# Side-chain changes in a minibinder for a Pseudonocardia tail assembly chaperone

The target is a tail assembly chaperone from an unclassified Pseudonocardia, possibly one domain of it: MSTPVPNRKERRSWNRMVAEARNVTAEIPVTDEPGDVVVVHIPTAESLQSLQELQRKGDFAGAVSVLIGKDNYERLARAARGGARPDDDADDKAEGGAPFTAWRDLIVDVMTDLNLGGPGASPER

The starting design is a helical minibinder of 94 residues: SEAEELLKKLEKLIKFVKKIIKKLKKEKPEMKKELDETLELVEEVEKEVKKIKKEEDKDLKKIKYLYRRTMAILFFLYIIFGVKKDIEEFFAKN

Structure prediction before any mutation:
């Protein structure tokens, strides 16, 4: 007779993991208006390959764009500026107008929701 | 129990994430403010872990959430700053 089933669920097949990953999304409300959201997908392995060079260059916008998509990044960055012109000497505006901590909180929240951070399943198991 | 096992893993992960932040602060002193602010997130998780241990109410759902959030913080650090080798070494050991 076979060995006992592991205490946690067995690993899914590769094909099933890919299909499930493609269906996993997170919605980020951009404003308080209903339906004003951006949709984030799990990044592809190809997009992650550029990450090391972006990190070396200190290209924060590029690195975030790998994670959430370039169009999403630019939409969120534009929303954060409210259409105002950037200050000439604003130290943080190179990151699309939002402070570093706003991008950090967004990324941490998105990844918590997408369960990219590890073995924890959906939040309320 | 499963909750106790995960809580121990979470404590190790918290220590590791703090170690990564400390390393990054030395390597990128220009980012010290941002890294200190990120450390505050880890410390909030650590505070919640201490409450769980003190109250002896080991809610597995809450421990799973805290673990997931700590992993998300680590992944954020990975995405922005790299440190891939350190992360791979940690998870190969654990």
């Amino acid at each position: 007779m076979s060995t006992p089933v592991p205490n946690r669920k067995e690993r899914r097949s590769w094909n099933r993991m890919v299909a499930e990953a493609r269906n996993v999304t997170a919605e980020i409300p951009v404003t308080d208006e209903p339906g004003d959201v951006v949709v984030v997908h799990i990044p592809t392995a190809e997009s992650l390959q550029s990450l090391q060079e972006l990190q070396r260059k200190g290209d924060f916008a590029g690195a975030v764009s790998v994670l959430i998509g370039k169009d999403n990044y630019e939409r969120l960055a534009r929303a954060a500026r409210g259409g105002a012109r950037p200050d000439d000497d604003a130290d943080d505006k190179a990151e699309g107008g939002a402070p570093f901590t706003a991008w950090r909180d967004l990324i941490v929240d998105v990844m918590t929701d997408l369960n990219l951070g590890g073995p924890g399943a959906s939040p309320e198991r | 129990s499963e909750a106790e096992e995960l809580l121990k893993k979470l404590e190790k992960l918290i220590k590791f994430v703090k170690k990564i932040i400390k390393k990054l602060k030395k390597e990128k002193p220009e980012m010290k403010k941002e890294l200190d602010e990120t450390l505050e997130l880890v410390e909030e998780v650590e505070k919640e872990v201490k409450k769980i241990k003190k109250e002896e109410d080991k809610d597995l759902k809450k421990i799973k959430y805290l673990y997931r959030r700590t992993m998300a913080i680590l992944f954020f650090l990975y995405i922005i700053f790299g440190v891939k080798k350190d992360i791979e070494e940690f998870f190969a050991k654990n």

The target site combines a hydrophobic helical surface, including Leu51, Phe60, Phe100, Ile107, Val108 and Met111, with polar Gln55, Arg104 and Asp109 and a loop running from Asn115 to Arg125. The binder meets it mainly through its second and third helices. All structures and binding effects described here are computational estimates that experiments would have to confirm.

## 1. E34F, F76W and I79N

The candidate carrying E34F, F76W and I79N is predicted to bind worse than the starting design. Originally, binder Glu34 touches target Phe100, binder Phe76 lies against target Phe100, Arg104, Ile107 and Val108, and binder Ile79 meets target Leu51, Gln55 and Ala63. The candidate cannot be placed reliably, so crowding by tryptophan and lost hydrophobic packing at asparagine are only possible explanations.

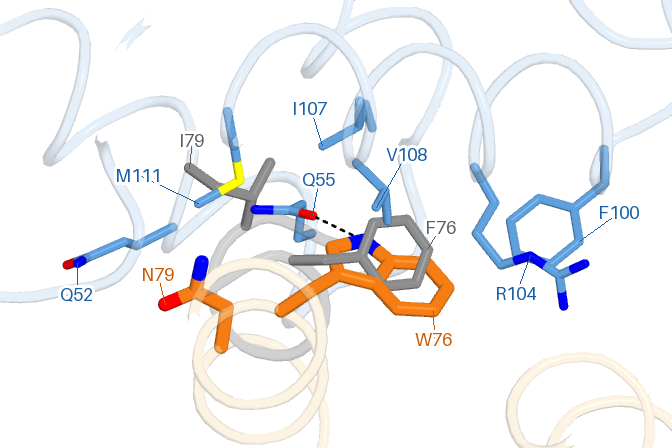
F76W and I79N near target Gln55, Phe100 and Val108, with old side chains gray, new ones orange and target residues blue. The close-ups each come from a single predicted structure, whose polar contacts are dashed; the text follows the consensus of the predictions, so the two can differ.

## 2. I73L, F75I and F76V

Together, I73L, F75I and F76V are computed to be strongly unfavorable. Binder Ile73 originally touches target Val108, and binder Phe75 covers target Met111. No dependable binding geometry emerges, although every replacement is hydrophobic, which suggests that shape matters along this helix.

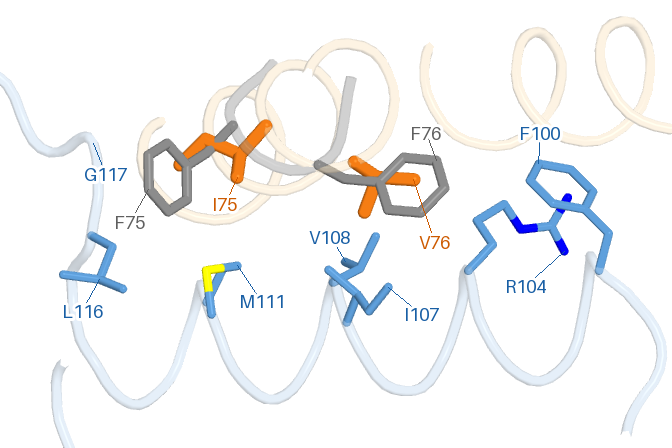
F76V and F75I beside target Ile107, Val108 and Met111.

## 3. E34K, K61F and I80M

With E34K, K61F and I80M, the modelled interaction gets much weaker. The mutations reverse a charge beside target Phe100, remove one at the fringe near target Arg125, and put a flexible chain where binder Ile80 meets target Phe60. With the complex uncertain, their effects cannot be separated.

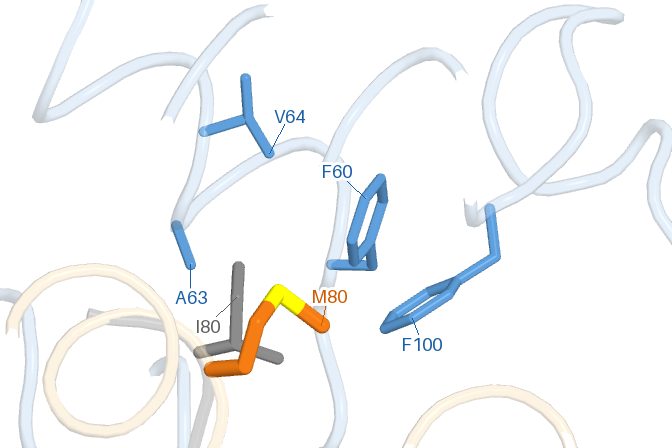
I80M overlaid on the earlier design's pose, near target Phe60, Ala63 and Val64.

## 4. R68A, R69Q and A72I

The predicted effect of R68A, R69Q and A72I is strongly negative. Binder Arg68 originally hydrogen-bonds to the backbone of target Thr112, and binder Arg69 forms a salt bridge with target Asp109. Alanine cannot make that hydrogen bond, nor glutamine that ion pair. Isoleucine may also crowd target Val108, Met111 and Thr112, though no reliable model confirms this.

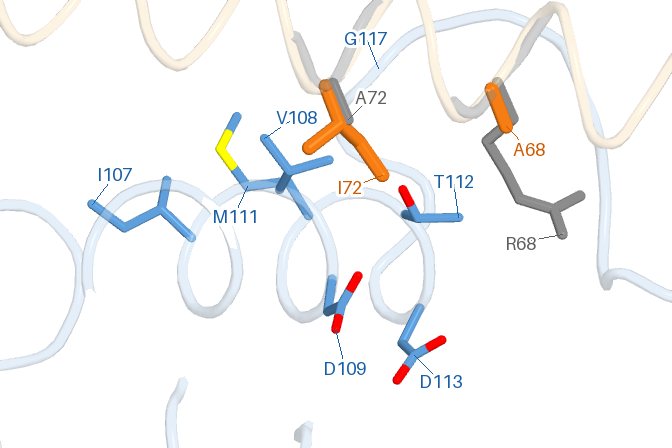
A72I and R68A superimposed on the earlier pose, with target Val108, Met111 and Thr112.

## 5. F76L

F76L alone is predicted to improve binding, and this candidate becomes the running best. Leucine keeps the ring's contacts with target Arg104, Ile107 and Val108 but gives up Phe100.

Nearby, binder Glu40 gains a salt bridge with target Arg104, binder Leu41 reaches target Val108, and binder Glu37 meets target Phe100. Binder Met31 and Thr38 lose their packing against target Phe100 and Arg104, respectively. The smaller side chain plausibly lets the second helix settle into a better fit.

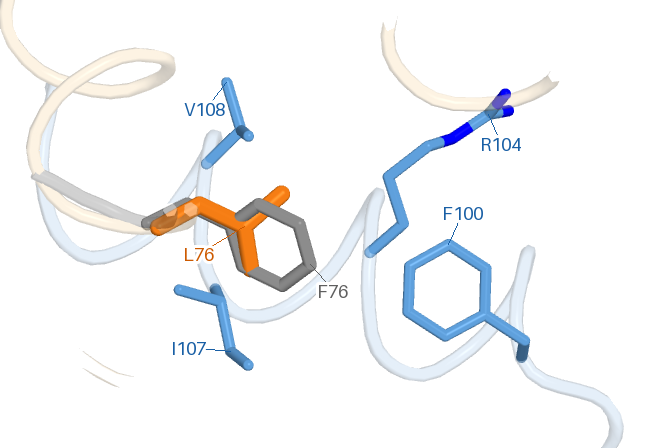
F76L among target Phe100, Arg104, Ile107 and Val108.

## 6. Y67W

Y67W is predicted to bind far worse than the running best. Binder Tyr67 has no persistent target partner here, and the tryptophan variant has no well-defined binding position. The contacts do not explain the loss.

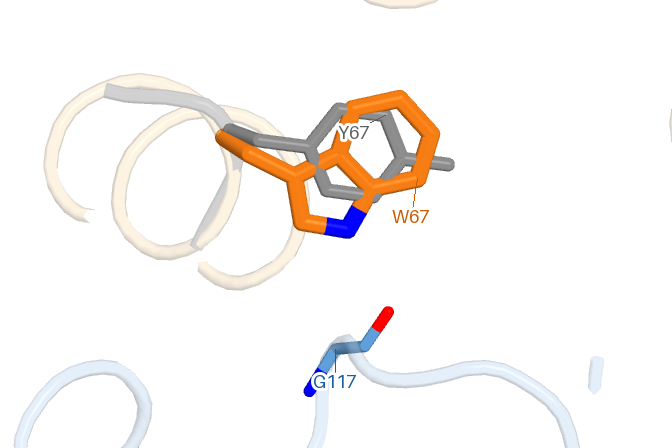
Y67W placed on the earlier pose, near target Gly117.

## 7. E34K, R68K and G82S

Combining E34K, R68K and G82S is computed to be highly unfavorable. In the running best, binder Glu34 touches target Phe100, binder Arg68 rests on target Asn115, and binder Gly82 grazes target Gln55. The new arrangement is unresolved. E34K has appeared in another weakened candidate, but it is not tested alone.

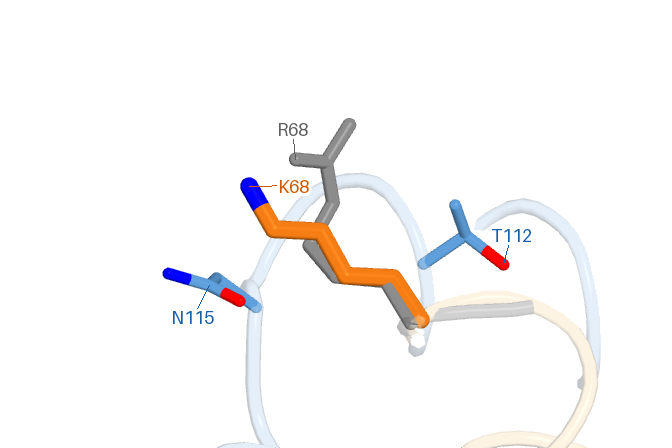
R68K overlaid on the earlier pose, beside target Thr112 and Asn115.

## 8. F81Q, K84Y and I87E

F81Q, K84Y and I87E are predicted to impair binding severely. Binder Phe81 only brushes target Gln55, and the other positions make no lasting target contact. No trustworthy complex results. Making two hydrophobic residues polar might disturb the binder's own packing.

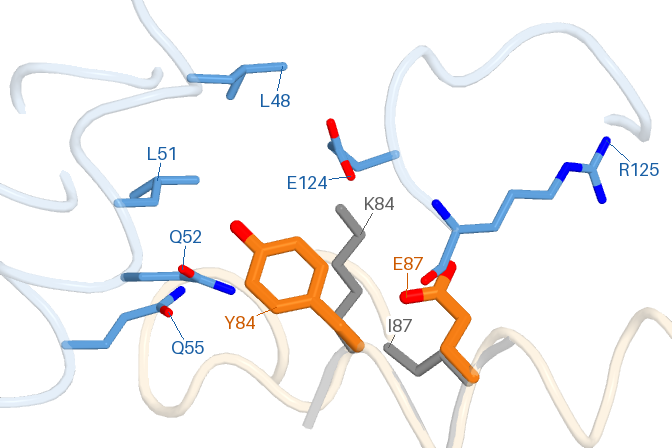
K84Y and I87E set on the earlier pose, with target Leu51, Gln55 and Arg125.

## 9. R68K

On its own, R68K leaves predicted binding essentially unchanged and is not retained. Lysine keeps the positive charge and trades target Asn115 for Thr112 and Ala121, while binder Tyr65 loses target Thr112. This tolerance suggests that the loss in candidate 7 involves E34K or G82S.

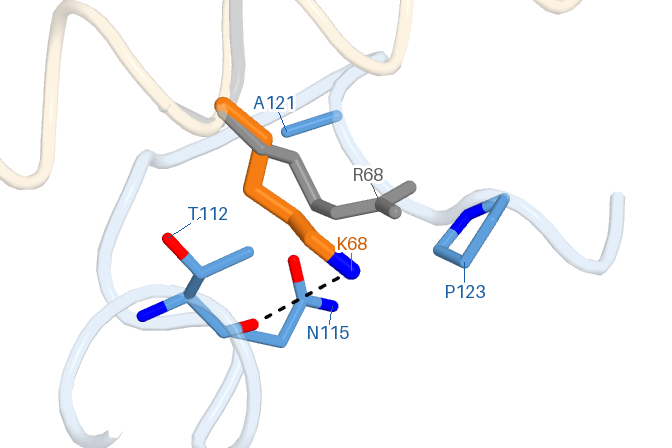
R68K near target Thr112, Asn115 and Ala121.

## 10. E34V, T38S and Y67N

The modelled interaction becomes much weaker with E34V, T38S and Y67N. Valine shortens the binder side chain touching target Phe100, and serine trims a threonine that only skims target Phe100 and Arg104. Binder Tyr67 has no stable target contact to lose. The candidate's placement is too uncertain to identify a cause.

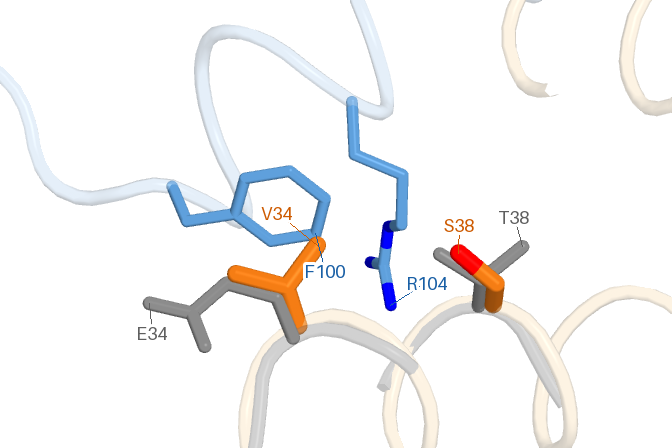
E34V and T38S superimposed on the earlier pose, beside target Phe100 and Arg104.

## 11. E40L, L76V and Y78Q

The predicted effect of E40L, L76V and Y78Q is markedly negative. Leucine cannot maintain the salt bridge from binder Glu40 to target Arg104. Valine may fall short of target Ile107 and Val108, and glutamine removes the ring lying against target Leu51. Any of these could contribute, since no convincing complex is available.

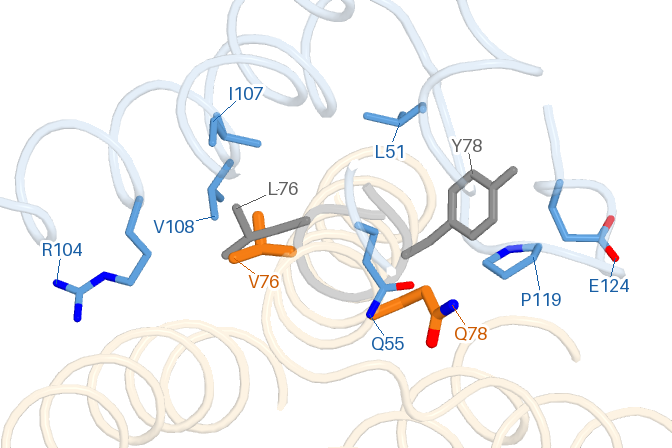
L76V and Y78Q with target Leu51, Gln55, Ile107 and Val108.

## 12. M71R, I73T and F75Y

A candidate with M71R, I73T and F75Y is predicted to bind much worse. Binder Met71 has no consistent partner at this stage, but binder Ile73 touches target Val108, and binder Phe75 meets target Leu67 and Met111. Hydroxyl groups may suit these nonpolar surfaces poorly, although the new contacts cannot be established.

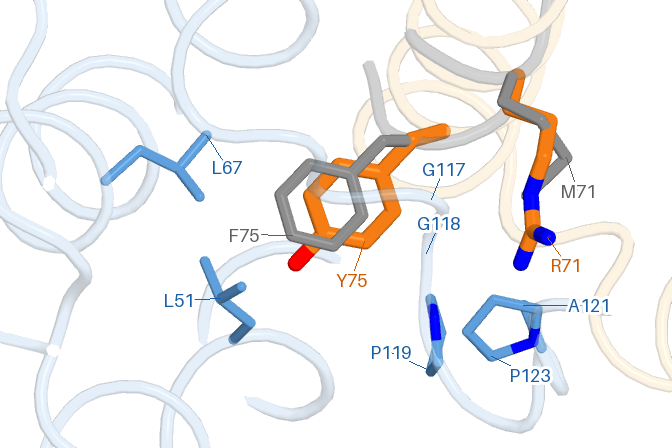
F75Y and M71R near target Leu67, Gly117 and Pro119.

## 13. R68K, A72G and F75G

R68K, A72G and F75G together are computed to be favorable, and all pass into the new running best. Binder Lys68 touches target Thr112 in place of Asn115. Binder Gly72 only grazes target Val108, Met111 and Thr112, where alanine packed, and binder Gly75 leaves behind the ring's packing on target Leu67 and Met111.

Binder Ile79 now reaches target Met111 while losing Leu51, binder Ile80 gains target Ile107, and binder Tyr65 leaves target Thr112. Glycine usually costs helix stability, but here the space it frees may allow a closer approach. R68K was neutral alone, which points toward the glycines without distinguishing between them.

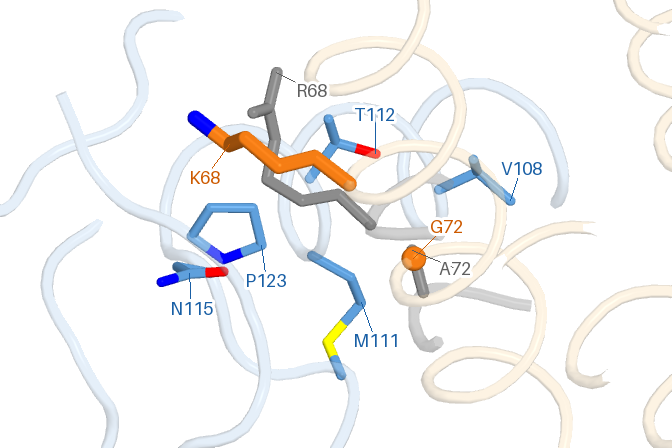
A72G and R68K beside target Val108, Met111, Thr112 and Asn115.

## 14. E40M, I73A and I79R

E40M, I73A and I79R are predicted to impair binding greatly. They remove the charge paired with target Arg104, shorten the side chain on target Val108, and introduce a charge where binder Ile79 meets target Ala63 and Met111. Each is a plausible liability, but the binding mode is undetermined.

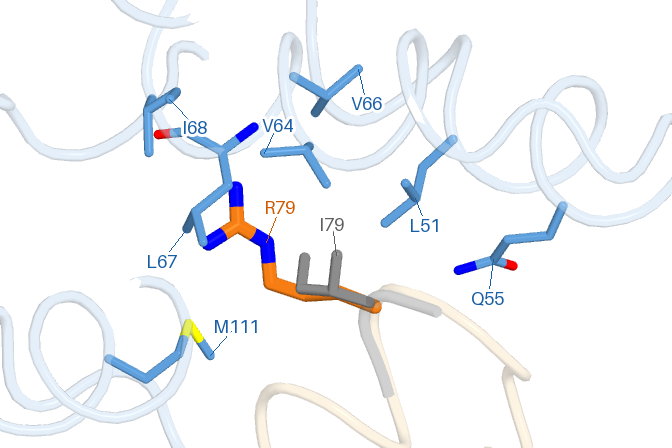
I79R overlaid on the earlier pose, among target Leu51, Gln55, Leu67 and Met111.

## 15. Y67W

In this background, the predicted effect of Y67W is neutral, and tyrosine stays. Binder Tyr67 now touches target Ser122, whereas tryptophan touches Pro123, exchanging one loop contact for another. The contrast with candidate 6 suggests that tolerance of this larger ring depends on the surrounding sequence.

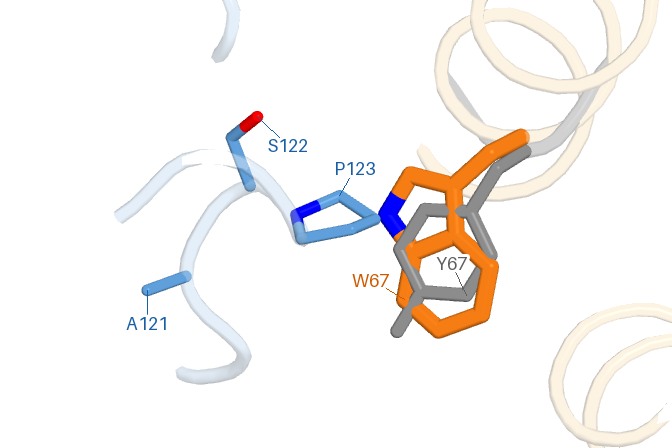
Y67W beside target Ala121, Ser122 and Pro123.

## 16. L6F, I80L and F91Y

With L6F, I80L and F91Y, the modelled interaction gets stronger, making this the running best. Binder Leu80 keeps target Phe60 and Ile107 and adds Phe100. Binder Tyr91 retains target Pro119, extends over Gly117 and Gly118, and hydrogen-bonds to the Gly117 backbone, presumably through its new hydroxyl.

Binder Lys68 also picks up target Asn115, while binder Phe6 makes no sustained target contact. Fuller hydrophobic packing and a loop anchor could both explain the gain, but neither is tested separately.

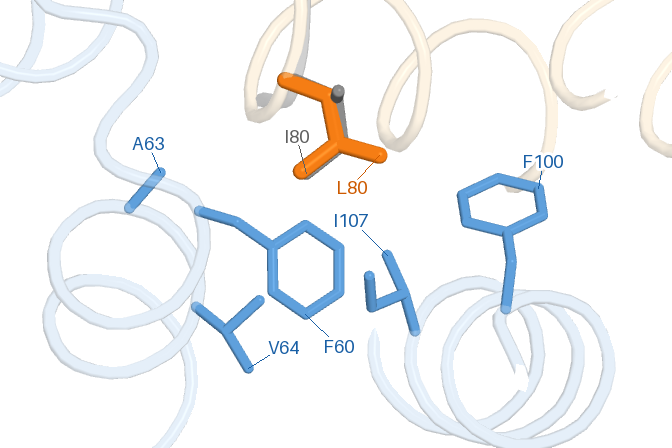
I80L among target Phe60, Phe100 and Ile107.

## 17. G72A, L80M and G82E

G72A, L80M and G82E are computed to be very unfavorable. Binder Ala72 restores packing on target Val108, Met111 and Thr112, and binder Glu82 gains a salt bridge with target Arg56. However, binder Met80 loses target Ile107, binder Leu41 loses target Val108, and binder Tyr91 loses both its packing and its hydrogen bond with target Gly117. The local gains may come at the expense of the overall fit.

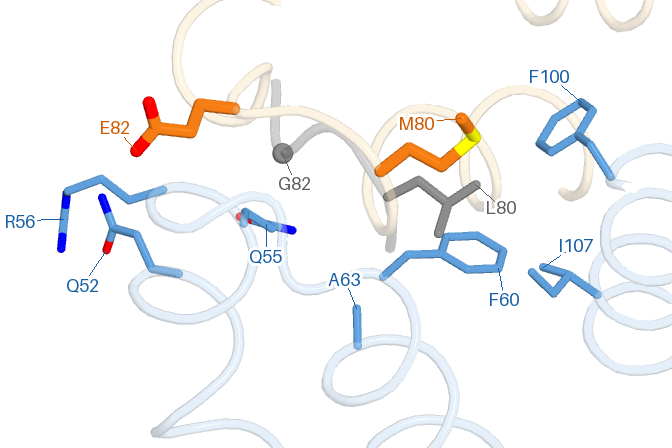
L80M and G82E with target Arg56, Phe60, Phe100 and Ile107.

## 18. E34L, I79M and L80Y

The candidate with E34L, I79M and L80Y is predicted to bind far worse. It alters the binder's contact with target Phe100 at position 34 and both adjacent aliphatic residues covering target Phe60, Ala63, Ile107 and Met111. Tyrosine may be too bulky or polar there, but no credible complex settles the question.

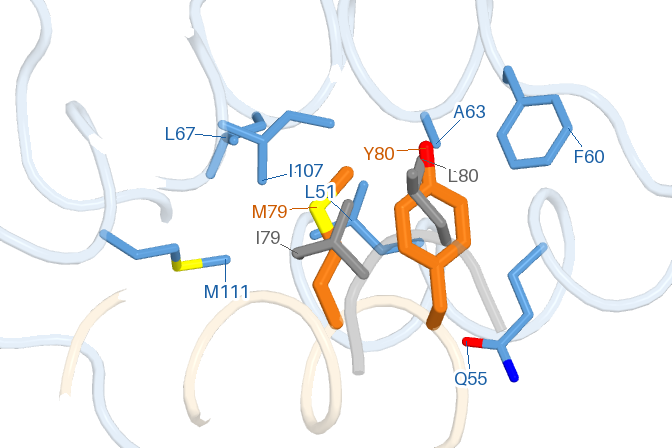
I79M and L80Y near target Phe60, Ala63, Ile107 and Met111.

## What the predictions favor

The overall best is candidate 16, which carries L6F, R68K, A72G, F75G, F76L, I80L and F91Y. It is predicted to bind far better than the starting design, with a confidently modelled interface.

Its sequence is: SEAEEFLKKLEKLIKFVKKIIKKLKKEKPEMKKELDETLELVEEVEKEVKKIKKEEDKDLKKIKYLYKRTMGILGLLYILFGVKKDIEEFYAKN

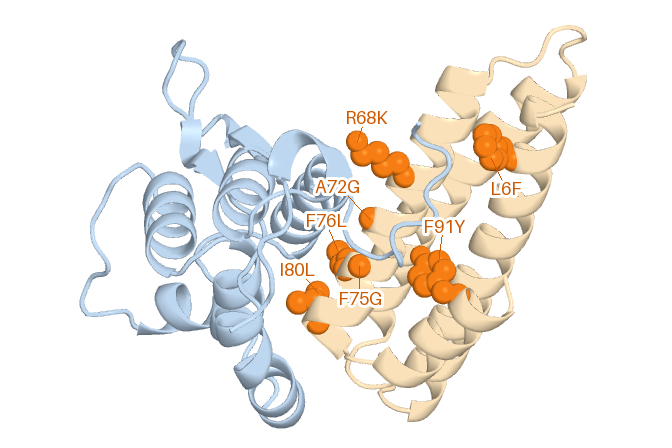
The final complex, with the target pale blue, the binder pale orange and side chains that differ from the start as orange spheres.

The predictions favor medium-sized aliphatic side chains over the target's hydrophobic surface. Binder Leu41, Ile73 and Leu76 converge on target Val108, while binder Ile79 and Leu80 cover target Phe60, Ala63, Phe100, Ile107 and Met111. Leucine at position 76 is the only gain isolated by a single mutation. Glycines at binder positions 72 and 75, introduced together, appear to leave useful room.

Around this core, the favored design pairs binder Glu40 with target Arg104 and binder Arg69 with target Asp109. Binder Glu34 and Glu37 lie against target Phe100, and the binder backbone at Tyr78 and Ile79 hydrogen-bonds to target Gln55. Binder Tyr91 holds the target loop at Gly117, while position 68 accepts lysine or arginine.

The predictions argue against replacing Glu34, removing those salt-bridging charges, or making positions 73 and 79 polar. They also discourage valine or tryptophan at 76 and methionine or tyrosine at 80. These cautions come from combined mutations, so they are less certain than the preference for Leu76.